# Designing a minibinder against a helical patch of D-aminoacyl-tRNA deacylase

A small hydrophobic patch surrounded by charges poses an awkward problem: a binder has to cover the nonpolar surface without stripping water from polar groups that then find no partner. The site on this target, D-aminoacyl-tRNA deacylase from Bacillota, was of that kind. A helix exposed cysteine, leucine and isoleucine, with aspartates toward one end and lysines and an arginine toward the other.

Target sequence: MKIIIQRVLSAECVVDGVTSGKIDRGLLVFVGVEEDDTDCDLLIAVKKIPEVRIFKDENGKISLSASDIGGSILLISNFTLCGSVKHGRRPDFISAAKAEKAKEYYDRLIDLISEKLPVQTGVFGASMKITAVNDGPVNIIIYTKEM

Starting minibinder, 92 residues: GLKTLIALFNGAKGKRILVITEYDGKNAHQKTINLNTGEVKELKFESASVEPIVPLIVVQQMDNVIEKIYDAEKDIYTFYSEDGDILVIEVQ

Predicted starting complex, target first:
Amino acid sequence: MKIIIQRVLSAECVVDGVTSGKIDRGLLVFVGVEEDDTDCDLLIAVKKIPEVRIFKDENGKISLSASDIGGSILLISNFTLCGSVKHGRRPDFISAAKAEKAKEYYDRLIDLISEKLPVQTGVFGASMKITAVNDGPVNIIIYTKEM
Amino acid sequence: GLKTLIALFNGAKGKRILVITEYDGKNAHQKTINLNTGEVKELKFESASVEPIVPLIVVQQMDNVIEKIYDAEKDIYTFYSEDGDILVIEVQ
Repeated sequence: MKIIIQRVLSAECVVDGVTSGKIDRGLLVFVGVEEDDTDCDLLIAVKKIPEVRIFKDENGKISLSASDIGGSILLISNFTLCGSVKHGRRPDFISAAKAEKAKEYYDRLIDLISEKLPVQTGVFGASMKITAVNDGPVNIIIYTKEM
Repeated sequence: GLKTLIALFNGAKGKRILVITEYDGKNAHQKTINLNTGEVKELKFESASVEPIVPLIVVQQMDNVIEKIYDAEKDIYTFYSEDGDILVIEVQ
């Protein structure tokens, strides 16, 4: 499972002119589910996403998680994170899960992370317009299979 | 295969956690026991192999890992944290 975490002052996802999800200070999270992902990959993501320490404390040190500050998460399904240009300029997506598995894992991520923090969402499979104010920037890449 | 992973977390500040994961080749049943309080949590999940269960236990129990030692003869993993925590995982 491939994940990009962005520290944001705000983020919003719009589908067909309608807001699907909007957050203030928190995390914009893109998730690419892979064909060989299992519950272990899902559970690693559920643990790491709320707990990554990328927010400043009262002394200006990067020491706080989204959980520590009570931040929100905008969680976006994005299979193109599984894209590779290793063999040419045209990306291949061979490692990406089929739509049914990707949706199942995305829905389970929403449910499990929502037990810990407020979660806003995109729309699976939709064309999404996403706006964000990056804070920093601070961008973290997680590959669950390298954990 | 049938595997049992027995993990013991020894926190530098005295936290003691026992994690027992029983794996049947598809399904895993994990018990997490706080040895200081007696609290037990259970988790059921699927895995295609035993290999991803080790990093899952590490992510669940440990932060700031600075060293990993693997004993291939005994199938024992030892992880050390920056804070002096120790996690030992034996695969049986």

Each candidate was made from the best design so far, called the parent. All structures, and all judgments of whether a mutation strengthened, weakened or preserved binding, were computed rather than measured.

## 1. D63E

Binder Asp63, in a loop, formed a salt bridge with target Arg53. Lengthening it to glutamate was predicted to be neutral, and the starting design remained the parent. Glu63 made the same bridge, which suggested that this flexible pairing could absorb an extra methylene.

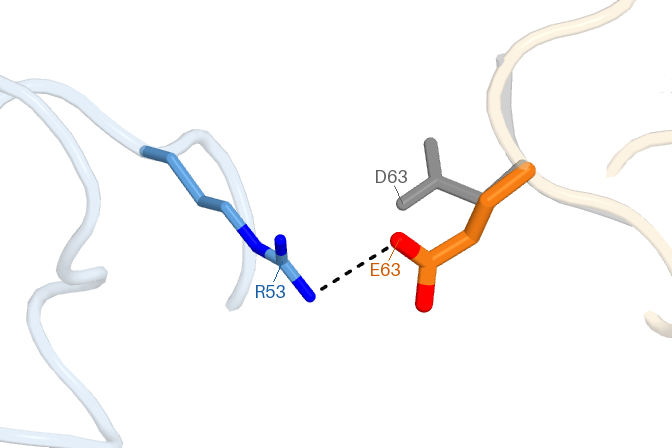
D63E beside target Arg53, with the old side chain in gray, the new one in orange and the target residue in blue. The close-ups each come from a single predicted structure, whose polar contacts are dashed; the text goes by what most predictions agree on, which may be fewer bonds.

## 2. F45Q

Phe45, on the binder's fourth strand, lay against target Asp39, Cys40 and Leu43. Glutamine here was predicted to be strongly deleterious, so phenylalanine stayed. The candidate could not be placed reliably on the target. A flexible, polar amide was probably a poor substitute for a broad ring covering nonpolar surface.

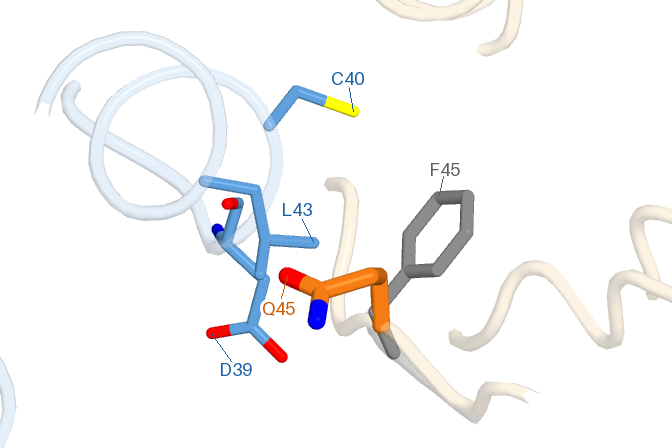
F45Q superimposed on the parent's pose, with target Asp39, Cys40 and Leu43.

## 3. L43M

On the same strand, binder Leu43 touched the target leucine that happens to share its number. The change to methionine was predicted to be neutral and was not kept. Met43 still rested on target Leu43, so a hydrophobic chain of similar size apparently served as well.

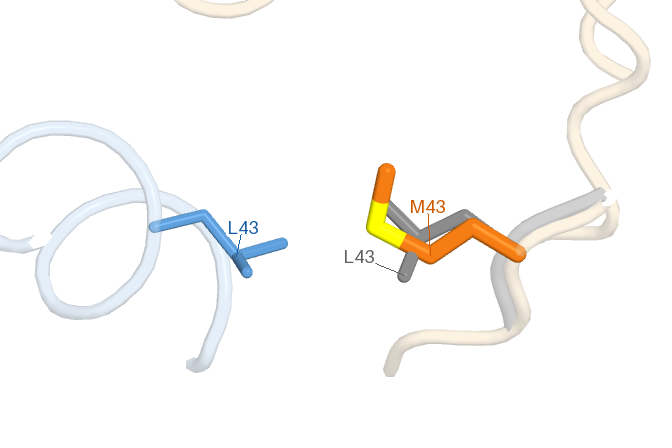
The binder mutation L43M next to the target's own Leu43.

## 4. L56F and D63S

Leu56, on the binder's first helix, covered target Cys40, Leu43 and Ile44, while binder Asp63 paired with target Arg53. Changing them to phenylalanine and serine, respectively, was predicted to be highly deleterious, and the parent stood.

No dependable model of the complex emerged. The ring may have been too bulky for the space leucine filled, and serine could not supply a salt bridge, but the two effects could not be separated.

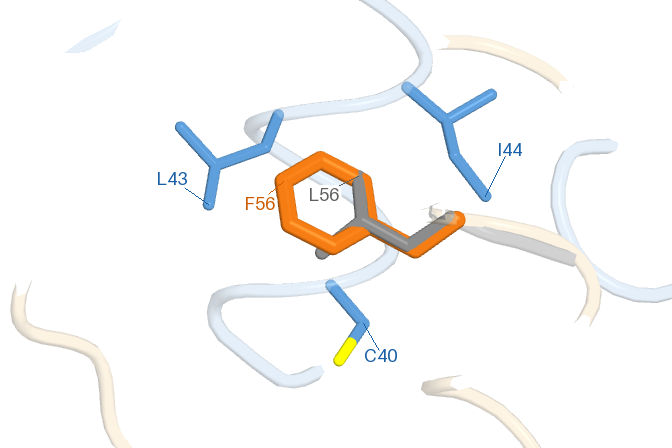
L56F overlaid on the parent's pose, near target Cys40, Leu43 and Ile44.

## 5. V54I and Q60Y

Both mutations fell in the binder's first helix, where Val54 had no consistent contact with the target and Gln60 only grazed target Lys47. Together they were predicted to be beneficial, and this candidate became the parent.

Tyr60 lay against target Leu43 and Lys47 and hydrogen-bonded to the backbone of that leucine. Tyrosine suits such a margin, since its ring can cover aliphatic carbons while its hydroxyl meets a polar group. Ile54 still had no lasting contact, making Tyr60 the likelier contributor, although this candidate alone could not establish that. Elsewhere, a hydrogen bond between the backbones of binder Glu46 and target Asp39 was lost.

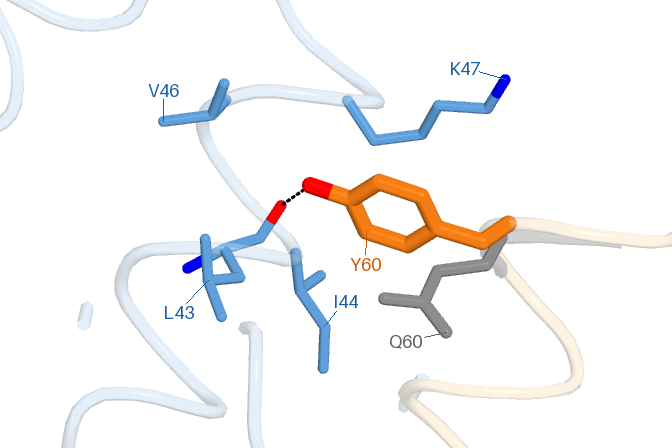
Q60Y with target Leu43, Ile44, Val46 and Lys47.

## 6. E46R

Binder Glu46, on the fourth strand, still used its backbone to hydrogen-bond to target Asp39. Arginine was predicted to be severely deleterious and was discarded. The binder's position became uncertain, and the parent's contacts did not explain why, since arginine retains the backbone groups that made the bond.

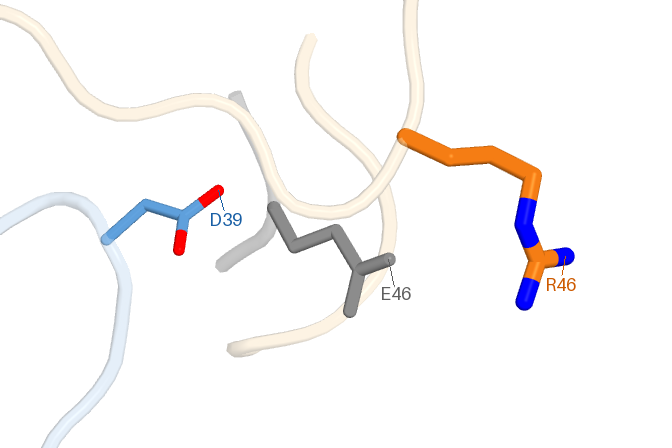
E46R placed on the parent's pose, beside target Asp39.

## 7. L43Y and P52V

In this parent, binder Leu43 only brushed target Leu43, and Pro52, in the binder's first helix, sat against target Cys40. The combination of tyrosine at 43 and valine at 52 was predicted to be strongly deleterious, and neither was carried forward.

Val52 kept the cysteine contact, but Tyr43 found no stable partner. Binder Glu46 also came close to the similarly charged target Asp39. That repulsion may have contributed, though neither mutation could be singled out as the cause.

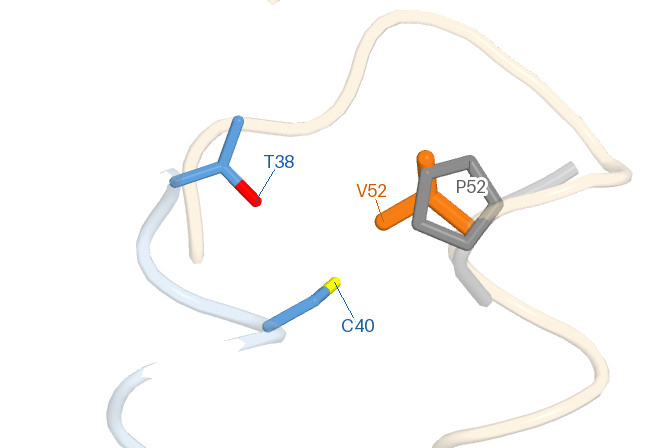
P52V with target Thr38 and Cys40.

## 8. L56H

Binder Leu56, lying over target Cys40, Leu43 and Ile44, was next changed on its own, to histidine. The prediction was strongly deleterious, and leucine was retained. There was no trustworthy bound arrangement to inspect, but a flat, polar imidazole probably matched this hydrophobic surface poorly. A preference for leucine's aliphatic shape would also fit the earlier candidate containing Phe56.

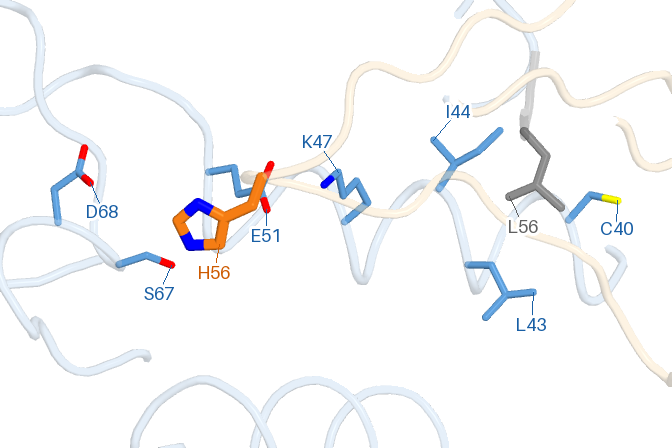
L56H superimposed on the parent's pose, among target residues including Cys40, Leu43, Ile44 and Lys47.

## 9. F45L

Here leucine replaced the binder ring that spanned target Asp39, Cys40 and Leu43. This was predicted to be deleterious, leaving the parent unchanged.

Leu45 reached only Asp39. Binder Ser47 gained contact with target Thr38 and hydrogen bonding to the Asp39 backbone, evidently without making up the difference. Taken with the glutamine result, this suggested that position 45 needed both hydrophobicity and the reach of the ring.

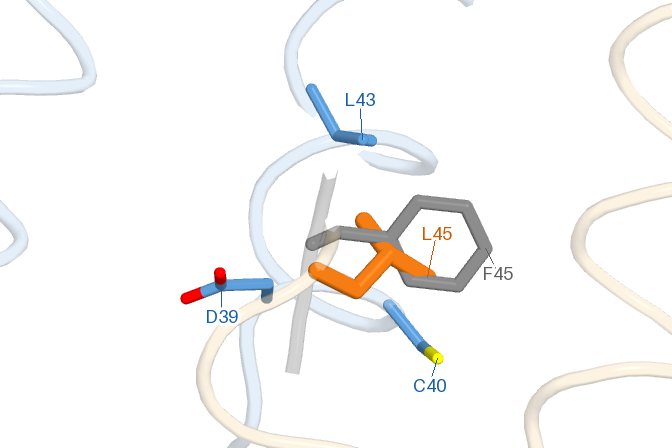
F45L with target Asp39, Cys40 and Leu43.

## 10. Y60N

Binder Tyr60 leaned on target Leu43 and Lys47 and bonded to the leucine's backbone. Shortening it to asparagine was predicted to be deleterious, so tyrosine stayed. Asn60 made only glancing contact with Lys47, much as the original glutamine had. Because binder Ile54 was still present, the comparison supported a contribution from tyrosine itself, presumably through its packing and hydrogen bond.

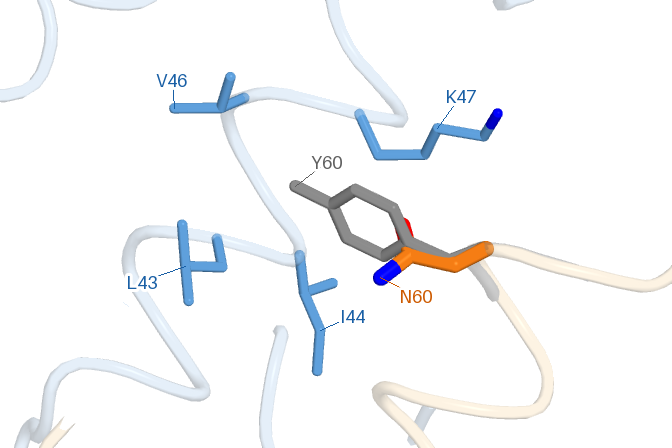
Y60N with target Leu43, Ile44, Val46 and Lys47.

## 11. P52E

Binder Pro52, resting on target Cys40, was replaced with glutamate. The mutation was predicted to be strongly beneficial, and it joined Ile54 and Tyr60 in a new parent.

Glu52 preserved the cysteine contact while also touching and hydrogen-bonding to target Thr38. The bond between the backbones of binder Glu46 and target Asp39 returned as well. These gains apparently outweighed the cost of bringing a carboxylate near target Asp41, a neighbour that would have argued against glutamate on charge alone.

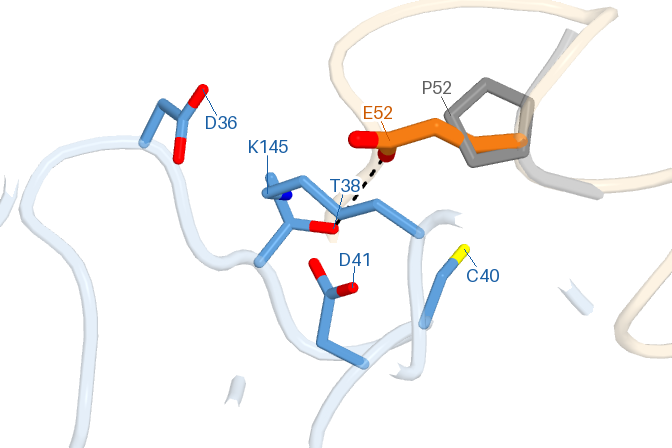
P52E with target Asp36, Thr38, Cys40, Asp41 and Lys145.

## 12. E52I

Isoleucine then replaced binder Glu52, which engaged target Thr38 and Cys40 close to Asp41. The candidate was predicted to be highly deleterious and was dropped. Its docking was too uncertain to interpret. Isoleucine would remove the charge repulsion, but its side chain cannot hydrogen-bond to the threonine, and branching close to the backbone may have fitted poorly here.

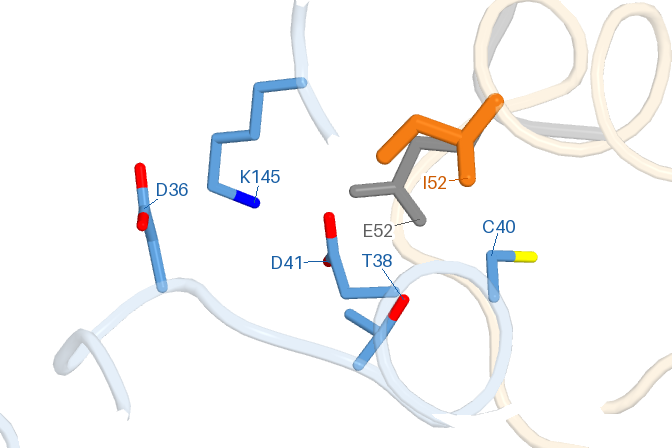
E52I overlaid on the parent's pose, with target Asp36, Thr38, Cys40, Asp41 and Lys145.

## 13. S47L and V59Y

Ser47, in a binder loop, skimmed target Thr38 and Cys40, while Val59, on the first helix, nestled against target Lys47, Lys48 and Met147. Enlarging both was predicted to be severely deleterious, and the parent was kept.

Binder Leu47 settled against target Cys40, and Tyr59 touched target Ile44, Lys48 and Met147 but no longer Lys47. Meanwhile, binder Leu56 lost its contact with Cys40. The added bulk may have disturbed the seating of the helix, and either mutation could have been responsible.

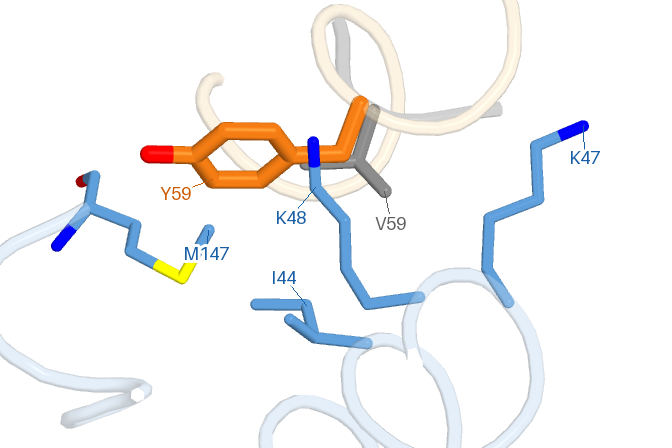
V59Y with target Ile44, Lys47, Lys48 and Met147.

## 14. E46S

Binder Glu46 held target Asp39 through main-chain hydrogen bonds. Serine in its place was predicted to be neutral and was not adopted. Ser46 kept those bonds, and its side chain added packing and hydrogen bonding to the same aspartate. The extra polar contacts may simply have replaced equally good ones with water.

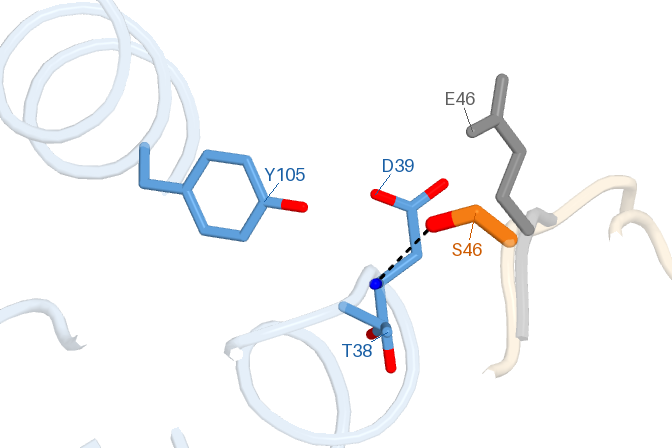
E46S with target Thr38, Asp39 and Tyr105.

## 15. E46K

Lysine reversed the charge of binder Glu46, whose backbone bonded to target Asp39. This too was predicted to be neutral, and glutamate remained.

Lys46 kept a bond from its main chain to Asp39, lost the direct pairing of the backbones, and formed no salt bridge. Positive charge alone therefore seemed not to explain the arginine result. That candidate came from a parent lacking Glu52, which may have been less tolerant of change.

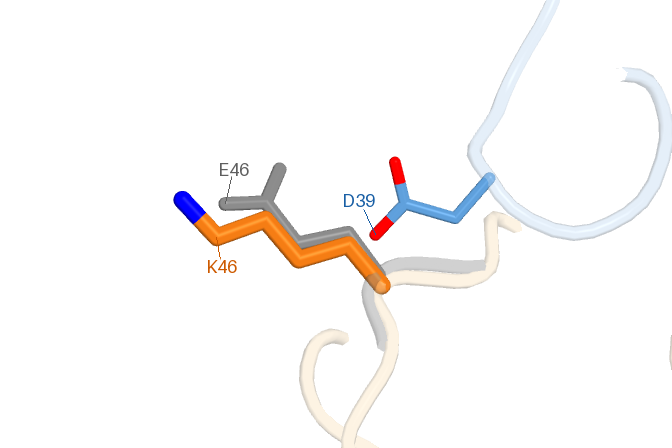
E46K beside target Asp39.

## 16. E52H

Histidine replaced binder Glu52, which bonded to target Thr38, touched Cys40 and lay near Asp41. The exchange was predicted to be deleterious and was not kept.

His52 contacted Cys40 and Asp41 and hydrogen-bonded to the latter, and binder Pro55 gained contact with target Met147, but the interactions with Thr38 disappeared. Since proline and valine also lacked that hydrogen bond and isoleucine could not make it, engaging the threonine appeared to matter more than complementing the aspartate.

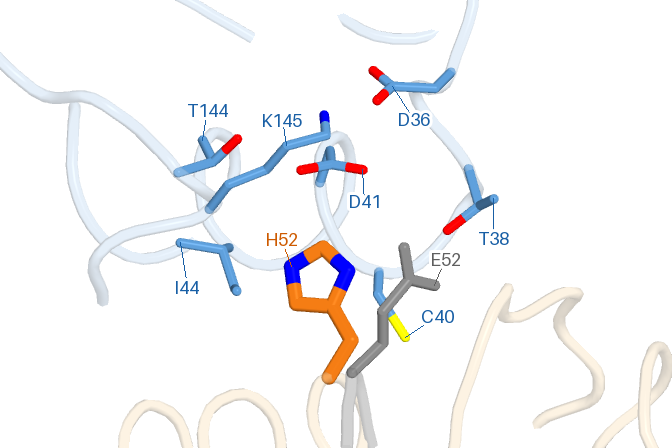
E52H among target residues including Thr38, Cys40, Asp41 and Ile44.

## The final design and what the target favored

The best design was candidate 11, carrying P52E, V54I and Q60Y, and its predicted binding was far better than that of the starting design.

Final sequence: GLKTLIALFNGAKGKRILVITEYDGKNAHQKTINLNTGEVKELKFESASVEEIIPLIVVYQMDNVIEKIYDAEKDIYTFYSEDGDILVIEVQ

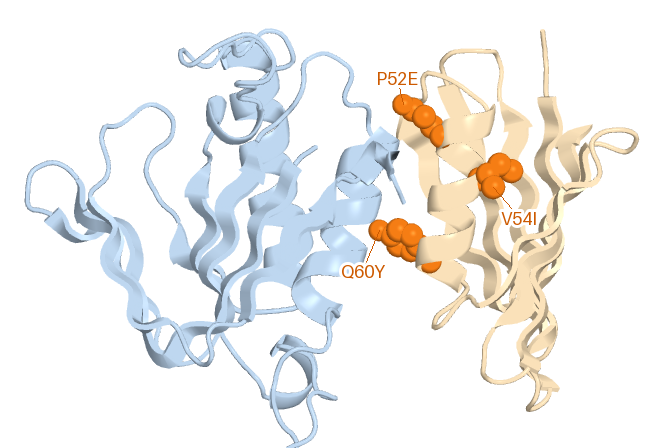
The final complex, with the target in pale blue, the binder in pale orange and side chains that differ from the start as orange spheres.

In the final interface, which was modelled with confidence, a binder strand and helix shared the hydrophobic centre at target Cys40 and Leu43. The predictions favored a broad aromatic ring at binder position 45 and an aliphatic leucine at 56 to cover it. Around that centre they favored side chains that could both pack and hydrogen-bond: glutamate at 52, reaching target Thr38, and tyrosine at 60, lying across target Leu43 and Lys47.

A compact valine at binder position 59 met target Lys47, Lys48 and Met147, and either acidic residue at 63 paired with target Arg53. The need for these was less certain, because Tyr59 and Ser63 appeared only alongside other mutations. Binder position 43 accepted leucine or methionine. Position 46 bonded to target Asp39 mainly through its backbone and tolerated serine or lysine, although arginine fared badly in an earlier parent.

The predictions argued against smaller or polar side chains at binder position 45, histidine and possibly other rings at 56, a short amide at 60, and simultaneous added bulk at 47 and 59. At 52, they favored keeping the hydrogen bond to target Thr38 even at the price of a like charge nearby.